Side-chain swaps in a nanobody designed against replication control protein PrgN

The site on replication control protein PrgN posed a mixed chemical problem: a binder had to accommodate exposed loop backbone alongside helices in which aromatic and aliphatic side chains lay among charges of both signs. All structures and outcomes were computed rather than measured, with each effect resting on how a structure prediction model rated the interface.

Target sequence: MRIKNYVYSHAINAFIIGYLGMSVEVFCELYNFKQGTLSSWVTREREVADLPVSFLYALSLAAGEPMDQVYNRLCVYEEEYKNYRKLASKKKKKYLDTE

Starting nanobody: EVQLVESGGGVVQPGGSLRLSCAASGFTFEFYGMYWYRQAAGIERELIAAIDFRGNAEYVDSVKGRFTISRDNSENTMYLQMNSLRAEDTGLYYCARPFAIVLYTTDPDLIRSWGQGTLVTVSS

Predicted starting complex, target first:
């Protein structure tokens, strides 16, 4: 069985789904966010620096971590995705799509 | 500057044990999953064990039950306890740091950082 690589395309998804281990739907229900709002942040590539403080606070409560640690983790995830996109762009130019 | 430094390799008899360490610096260790790869002569590196930031471990079938991956986030160190070693376990063992946004992968192109490797030789 072949393991498929999965890359979170936004720090929000990496944090909620990857780090917290919960669905975005459940997170939104527990912390009173609209799922469409978070979806819009993801699809429009809203920067971590522009996320509402109330959302960072909700992540802090969910993770049981201080807000500065939450912000630092989100920033690392954002930078990691940017670096991943650079790598993926180089491979796309070198190799044609295989799938 | 990111550094991953493996240690603990050596020569052992079949059935023996070794404990490998990977000392990490230059990044926030607790934010990353960490992997062990190995490379036998003439073969590409293969993933053998992975551990996520919470300590959950995954293994390939060939080492399951014999190898144990672990981590100590306070010491920025990952370990591989290798028991019941066999001749086919001989090779260079690398610790590896994937992108923090990657959900478990065997693709070495998704590895951001590699250690220099530590040699394990199992010979009778």
């Amino acid at each position: 069985m072949r393991i498929k690589n999965y890359v979170y395309s936004h720090a929000i998804n990496a944090f909620i789904i990857g780090y917290l281990g919960m669905s975005v739907e459940v997170f939104c229900e527990l912390y009173n966010f609209k799922q469409g709002t978070l979806s819009s942040w993801v699809t429009r590539e809203r920067e971590v620096a522009d996320l509402p403080v109330s959302f960072l606070y909700a992540l802090s409560l969910a993770a049981g971590e201080p807000m500065d640690q939450v912000y630092n983790r989100l920033c690392v995830y954002e930078e990691e995705y940017k670096n991943y996109r650079k790598l993926a762009s180089k491979k796309k130019k070198k190799y044609l799509d295989t799938e | 500057e990111v550094q991953l430094v493996e240690s603990g390799g050596g020569v052992v008899q079949p059935g023996g044990s070794l404990r490998l360490s990977c000392a990490a610096s230059g990044f926030t260790f607790e934010f990353y999953g960490m992997y062990w790869y190995r490379q036998a002569a003439g073969i590409e590196r293969e993933l053998i064990a992975a551990i996520d930031f919470r300590g959950n471990a995954e293994y390939v079938d060939s080492v399951k039950g014999r190898f144990t991956i672990s981590r100590d986030n306070s010491e920025n160190t990952m370990y591989l306890q290798m028991n019941s070693l066999r001749a086919e376990d001989t090779g260079l063992y690398y610790c590896a740091r994937p992108f923090a946004i990657v959900l478990y992968t065997t693709d070495p192109d998704l590895i951001r950082s590699w250690g220099q490797g530590t040699l394990v030789t199992v010979s009778s």

Numbering ran sequentially along each chain, without an antibody scheme. Initially, binding loops CDR1 and CDR2 met the target's helices, while CDR3 spanned helical and loop residues. Every mutant was made from the parent sequence, meaning the best nanobody up to that point, which was replaced only when predicted affinity was higher.

Swapping aspartate 109 to glutamate and arginine 112 to histidine in CDR3 left predicted affinity essentially unchanged, and neither was kept. The longer acid shifted its salt bridge from target Lys91 to Lys94. His112 scarcely reached target Glu80, but binder Arg97 took over that salt bridge, possibly compensating.

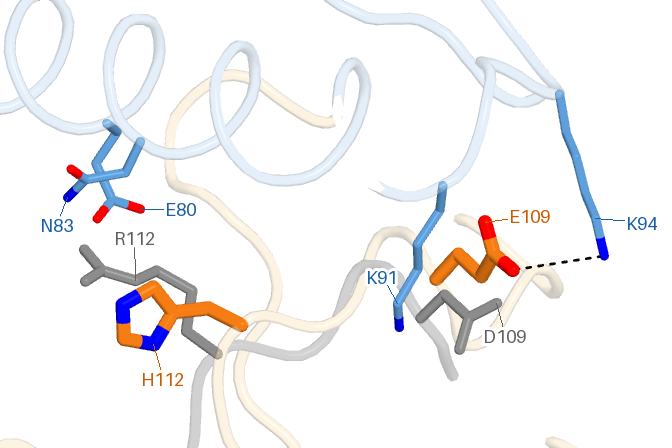
Aspartate 109 to glutamate and arginine 112 to histidine (old side chains gray, new orange), with target Glu80, Lys91 and Lys94 in blue. In every panel, a dashed line is a polar contact in that particular model; the text goes by what most predictions agree on, which may be fewer bonds.

Leucine 103 to aspartate and tyrosine 104 to leucine, in CDR3, gave higher predicted affinity and were carried forward. Asp103 kept the backbone hydrogen bond to target Tyr6 and added a salt bridge to Lys4. Whereas Tyr104 had touched only target Ile3, Leu104 lay against Met1, Arg2 and Ile3 and paired its backbone with Lys4 and Asn5. Either swap could have been responsible.

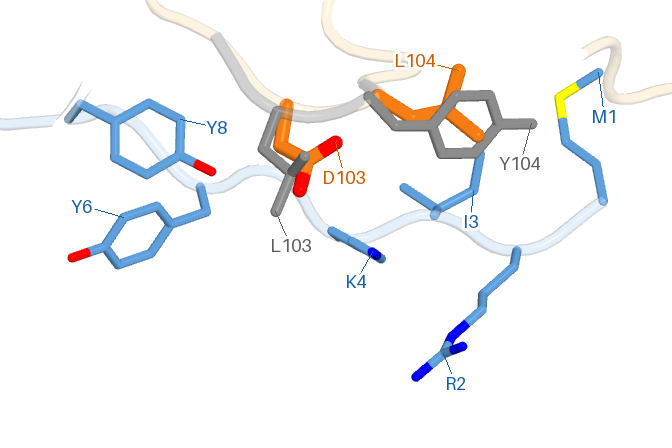
Leucine 103 to aspartate and tyrosine 104 to leucine, with target Met1, Arg2, Ile3, Lys4 and Tyr6.

With tyrosine 59 to phenylalanine in CDR2 and aspartate 103 to histidine in CDR3, predicted affinity was lower. Phe59 gained a backbone hydrogen bond to target Met1, but the Lys4 salt bridge disappeared, as did the backbone pairing of binder Leu104, suggesting a looser fit along the target's N-terminal segment.

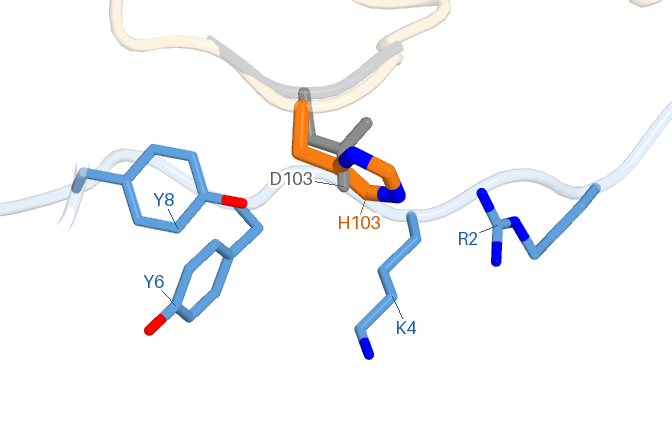
Aspartate 103 to histidine, with target Lys4 and Tyr6.

A CDR1 mutant, phenylalanine 31 to leucine with tyrosine 32 to phenylalanine, had lower predicted affinity. The Phe31 ring had covered target Asn72, Arg73 and Val76, a patch that the smaller leucine only grazed. Phe32 still rested against target Glu80 but lacked the hydroxyl that had hydrogen-bonded to it.

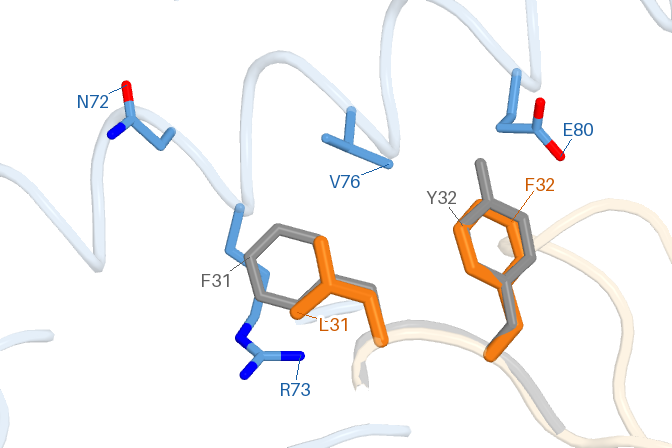
Phenylalanine 31 to leucine and tyrosine 32 to phenylalanine, with target Asn72, Arg73, Val76 and Glu80.

Threonine 106 to aspartate, alone in CDR3, made predicted affinity higher and entered the parent sequence. Aspartate preserved the contact with target Ile3 and added side-chain and backbone hydrogen bonds to Asn5. A carboxylate is a good acceptor for an asparagine amide, which plausibly explained the gain.

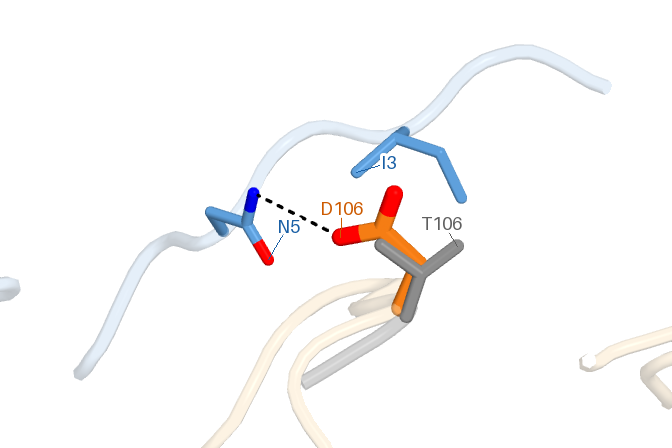
Threonine 106 to aspartate, with target Ile3 and Asn5.

Combining phenylalanine 31 to glutamate in CDR1 with proline 98 to tyrosine in CDR3 gave far lower predicted affinity. The nanobody could not be placed reliably, so its new contacts were unknown. Losing the ring against target Val76, or a proline that may have shaped CDR3, could have contributed.

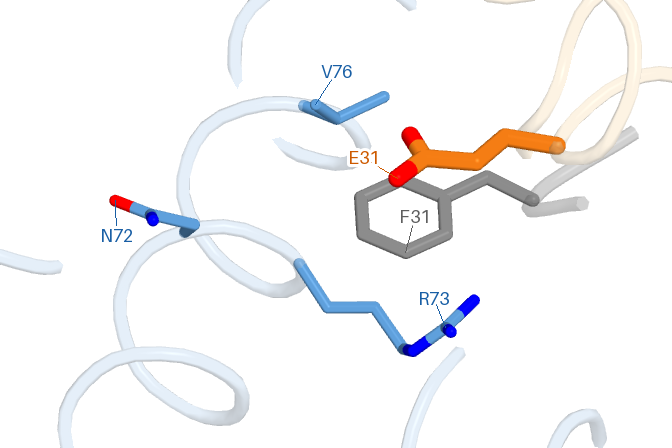
Phenylalanine 31 to glutamate, with target Asn72, Arg73 and Val76.

For aspartate 106 to valine and arginine 112 to aspartate in CDR3, predicted affinity was much lower. Valine still touched target Ile3 but lost the hydrogen bonds to Asn5. Asp112 put a negative charge beside target Glu80, probably turning attraction into repulsion, although binder Arg97 now paired with that glutamate.

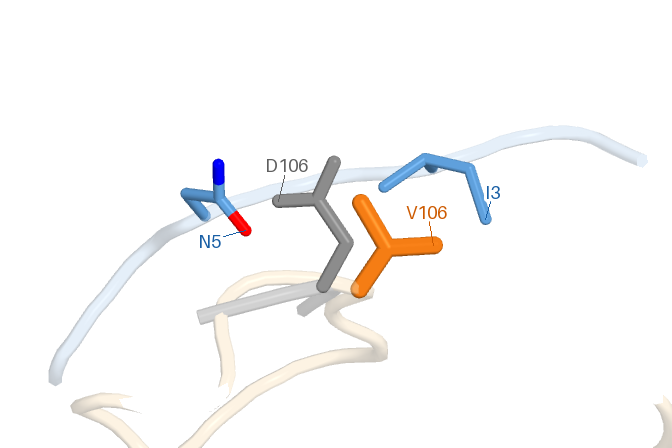
Aspartate 106 to valine, with target Ile3 and Asn5.

Phenylalanine 31 to tyrosine in CDR1 and aspartate 103 to glycine in CDR3 yielded higher predicted affinity, and both were retained. Tyr31 stayed against target Arg73 and Val76. Glycine gave up the salt bridge to target Lys4 but kept the backbone bond to Tyr6, while binder Asp107 and Asp109 gained salt bridges to target Lys93. Its flexibility may have let CDR3 resettle, though neither swap was tested alone.

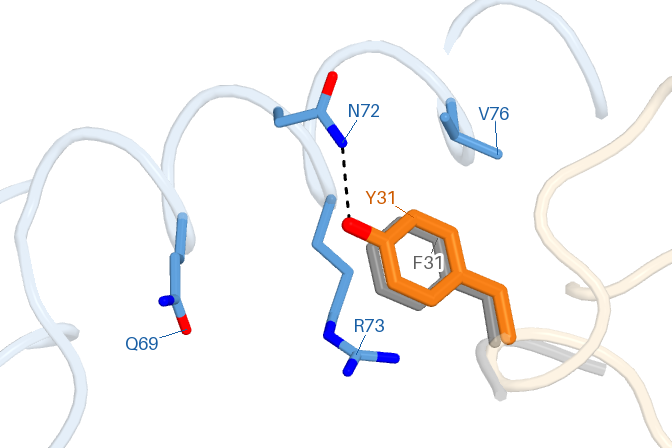
Phenylalanine 31 to tyrosine, with target Asn72, Arg73 and Val76.

The mutant carrying alanine 50 to tyrosine in CDR2 and valine 102 to leucine in CDR3 showed far lower predicted affinity. Local contacts did not explain this, since position 50 still grazed target Met1 and position 102 still met Val7. Farther away, binder Asp107 lost its bonds to target Lys93 and Tyr95.

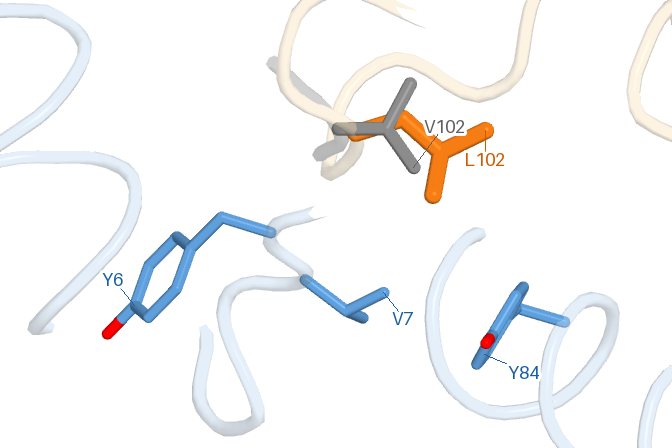
Valine 102 to leucine, with target Tyr6, Val7 and Tyr84.

When tyrosine 31 to phenylalanine in CDR1 accompanied phenylalanine 99 to aspartate in CDR3, predicted affinity was much lower. Contacts at position 31 were unchanged. Phe99 had lain across target Glu80, Asn83, Tyr84 and Leu87, whereas aspartate met only the like-charged Glu80, making this swap the likelier cause.

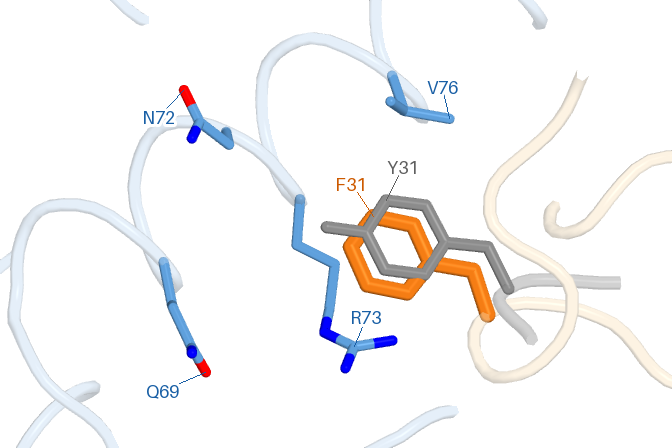
Tyrosine 31 to phenylalanine, with target Arg73 and Val76.

Glutamate 58 to lysine, a single CDR2 swap, led to far lower predicted affinity. Glutamate had rested against target Met1, but lysine found no stable partner, and binder Leu47 moved from target Met1 to Ile3. A positive charge may have been poorly suited to the target's basic N-terminal segment.

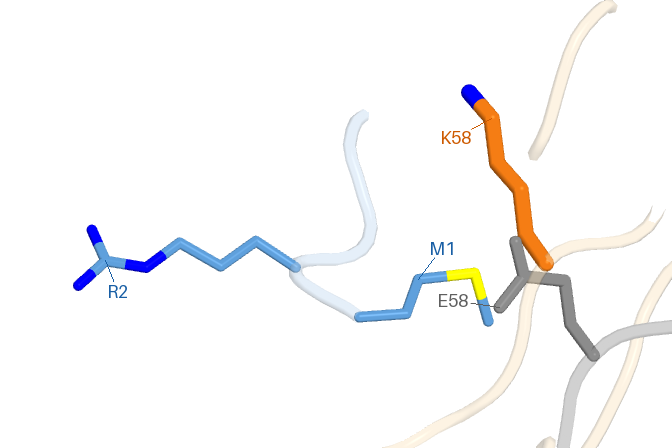
Glutamate 58 to lysine, with target Met1 and Arg2.

Changing arginine 97 to lysine and arginine 112 to lysine in CDR3 left predicted affinity much lower. Both lysines formed salt bridges with target Glu80, so charge pairing did not explain the result. Position 112 lost its contact with target Asn83, hinting that arginine's broad, flat guanidinium group offered more than charge.

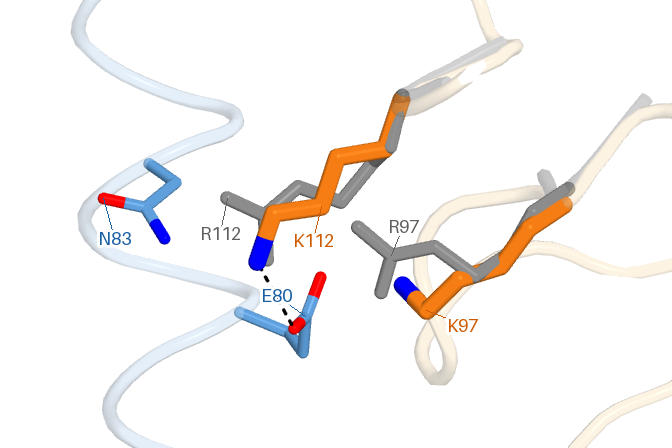
Arginine 97 to lysine and arginine 112 to lysine, with target Glu80 and Asn83.

Phenylalanine 99 to tryptophan with aspartate 109 to leucine, in CDR3, produced lower predicted affinity. Tryptophan covered the same helical residues as phenylalanine. Leucine could not maintain the salt bridges to target Lys91 and Lys93, and binder Asp107 also lost its partners, suggesting that the cost lay in these polar contacts.

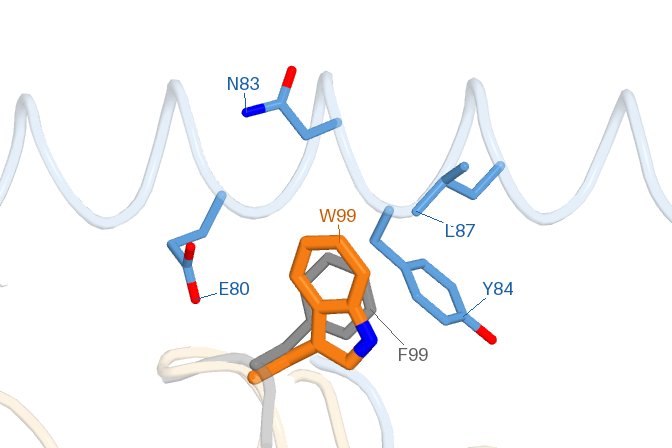
Phenylalanine 99 to tryptophan, with target Glu80, Asn83, Tyr84 and Leu87.

At the same positions, phenylalanine 99 to isoleucine and aspartate 109 to glutamate gave far lower predicted affinity. The branched isoleucine touched target Val7 and Tyr84 but no longer Glu80, Asn83 or Leu87. Despite keeping its charge, Glu109 made no persistent target contact, unlike in the earlier mutant containing it.

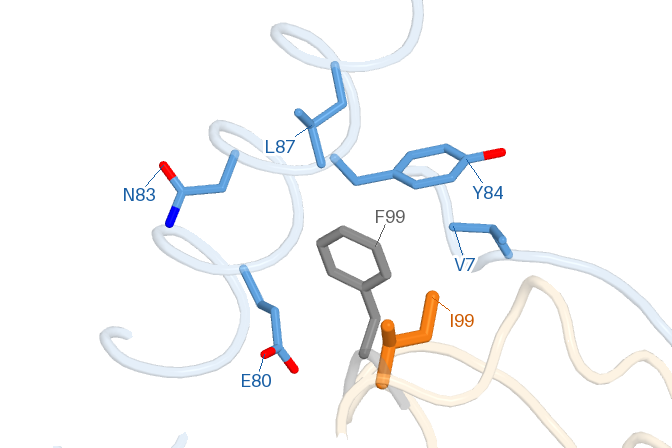
Phenylalanine 99 to isoleucine, with target Val7, Glu80, Asn83, Tyr84 and Leu87.

After swapping tyrosine 31 to glutamine in CDR1 and leucine 110 to methionine in CDR3, predicted affinity was lower. Glutamine still reached target Arg73 and Val76, though with less nonpolar surface to offer. Methionine kept target Tyr84 but lost Tyr95, and hydrogen bonds from binder Leu104 and Thr105 to target Asn5 disappeared.

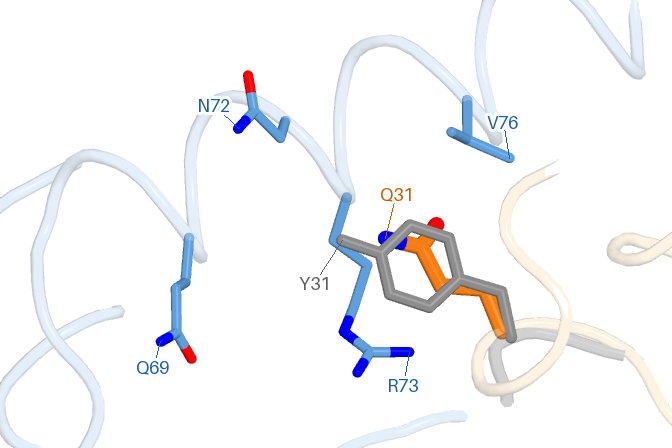
Tyrosine 31 to glutamine, with target Arg73 and Val76.

The CDR3 swaps glycine 103 to isoleucine and threonine 105 to proline brought much lower predicted affinity. Ile103 retained the backbone bond to target Tyr6, but Pro105 touched Ile3 instead of hydrogen-bonding to Asn5. Both new residues restrict backbone geometry, perhaps explaining why binder Leu104 lost contact with target Met1 and Arg2.

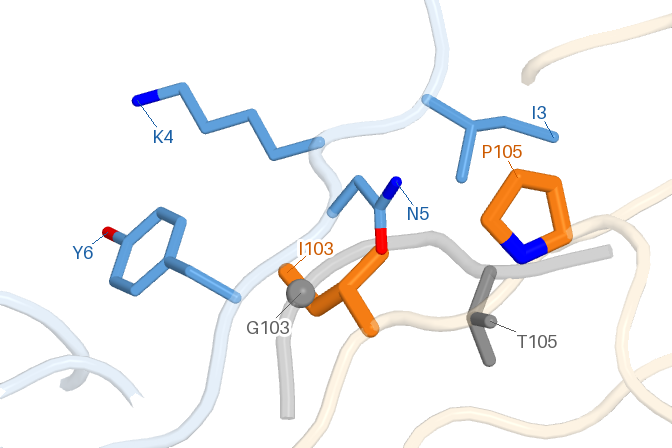
Glycine 103 to isoleucine and threonine 105 to proline, with target Ile3, Asn5 and Tyr6.

Alanine 50 to isoleucine in CDR2, together with arginine 112 to tyrosine in CDR3, resulted in lower predicted affinity. Position 50 remained at the edge of target Met1. The neutral Tyr112 touched target Asn83 but surrendered the Glu80 salt bridge, and a replacement from binder Arg97 apparently did not suffice.

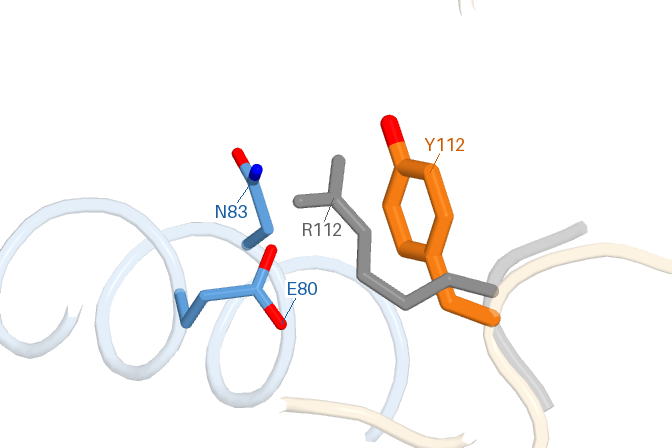
Arginine 112 to tyrosine, with target Glu80 and Asn83.

With tyrosine 31 to arginine alone in CDR1, predicted affinity was far lower. Arginine merely brushed target Asn72, Arg73 and Val76, probably because a flexible cation beside Arg73 was a poor substitute for a ring. Neighboring binder Tyr32 also lost its hydrogen bond to target Glu80.

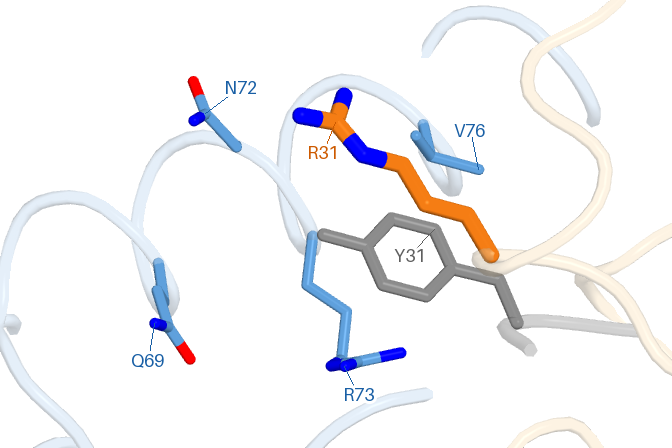
Tyrosine 31 to arginine, with target Asn72, Arg73 and Val76.

Glycine 103 to aspartate and leucine 104 to tyrosine, in CDR3, made predicted affinity much lower. Asp103 regained the salt bridge to target Lys4, and backbone pairing persisted, but Tyr104 lacked leucine's packing against Met1, Arg2 and Ile3. Binder Asp107 also lost target Lys93 and Tyr95. These losses seemingly outweighed the restored charge pair.

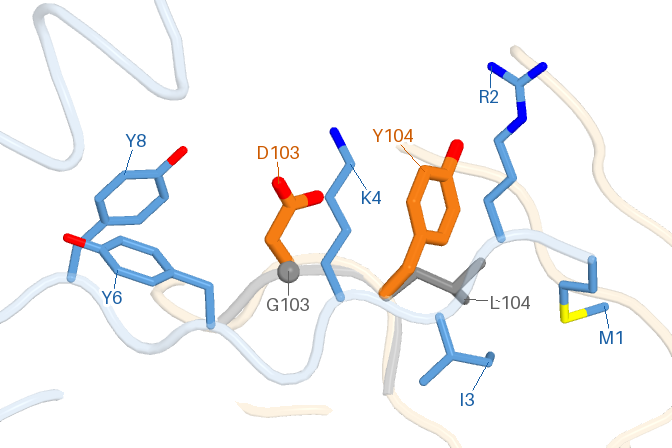
Glycine 103 to aspartate and leucine 104 to tyrosine, with target Met1, Arg2, Ile3 and Lys4.

The best design overall combined phenylalanine 31 to tyrosine, leucine 103 to glycine, tyrosine 104 to leucine and threonine 106 to aspartate. Its predicted affinity was far higher than that of the starting nanobody, and its interface was modelled with confidence.

Final nanobody: EVQLVESGGGVVQPGGSLRLSCAASGFTFEYYGMYWYRQAAGIERELIAAIDFRGNAEYVDSVKGRFTISRDNSENTMYLQMNSLRAEDTGLYYCARPFAIVGLTDDPDLIRSWGQGTLVTVSS

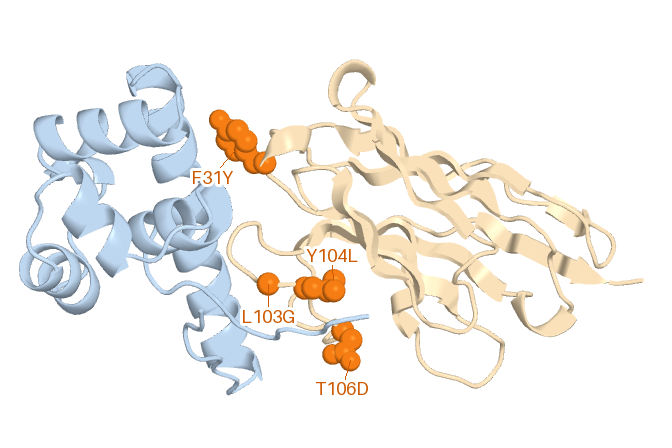
The final complex, with the target pale blue, the binder pale orange and side chains differing from the start as orange spheres.

The predictions favored a CDR3 that paired its backbone with the target's N-terminal segment through binder Ile101, Gly103 and Leu104, with leucine also supplying side-chain packing. Aspartate was preferred at binder position 106, although its hydrogen bonds to target Asn5 did not persist in the final model. Against the helices, the favored binder had aromatic rings at 31 and 99, with Tyr32 and Arg112 engaging target Glu80. It also had aspartates at 107 and 109 facing the target's C-terminal lysines, and glutamate at 58 beside target Met1.

Single swaps argued most directly against positive charge at binder positions 31 and 58. Paired swaps argued, less conclusively, against acids near target Glu80, replacing binder Arg112, removing the ring at 31 or 99, adding bulk at 50, and stiffening the backbone from 103 to 105.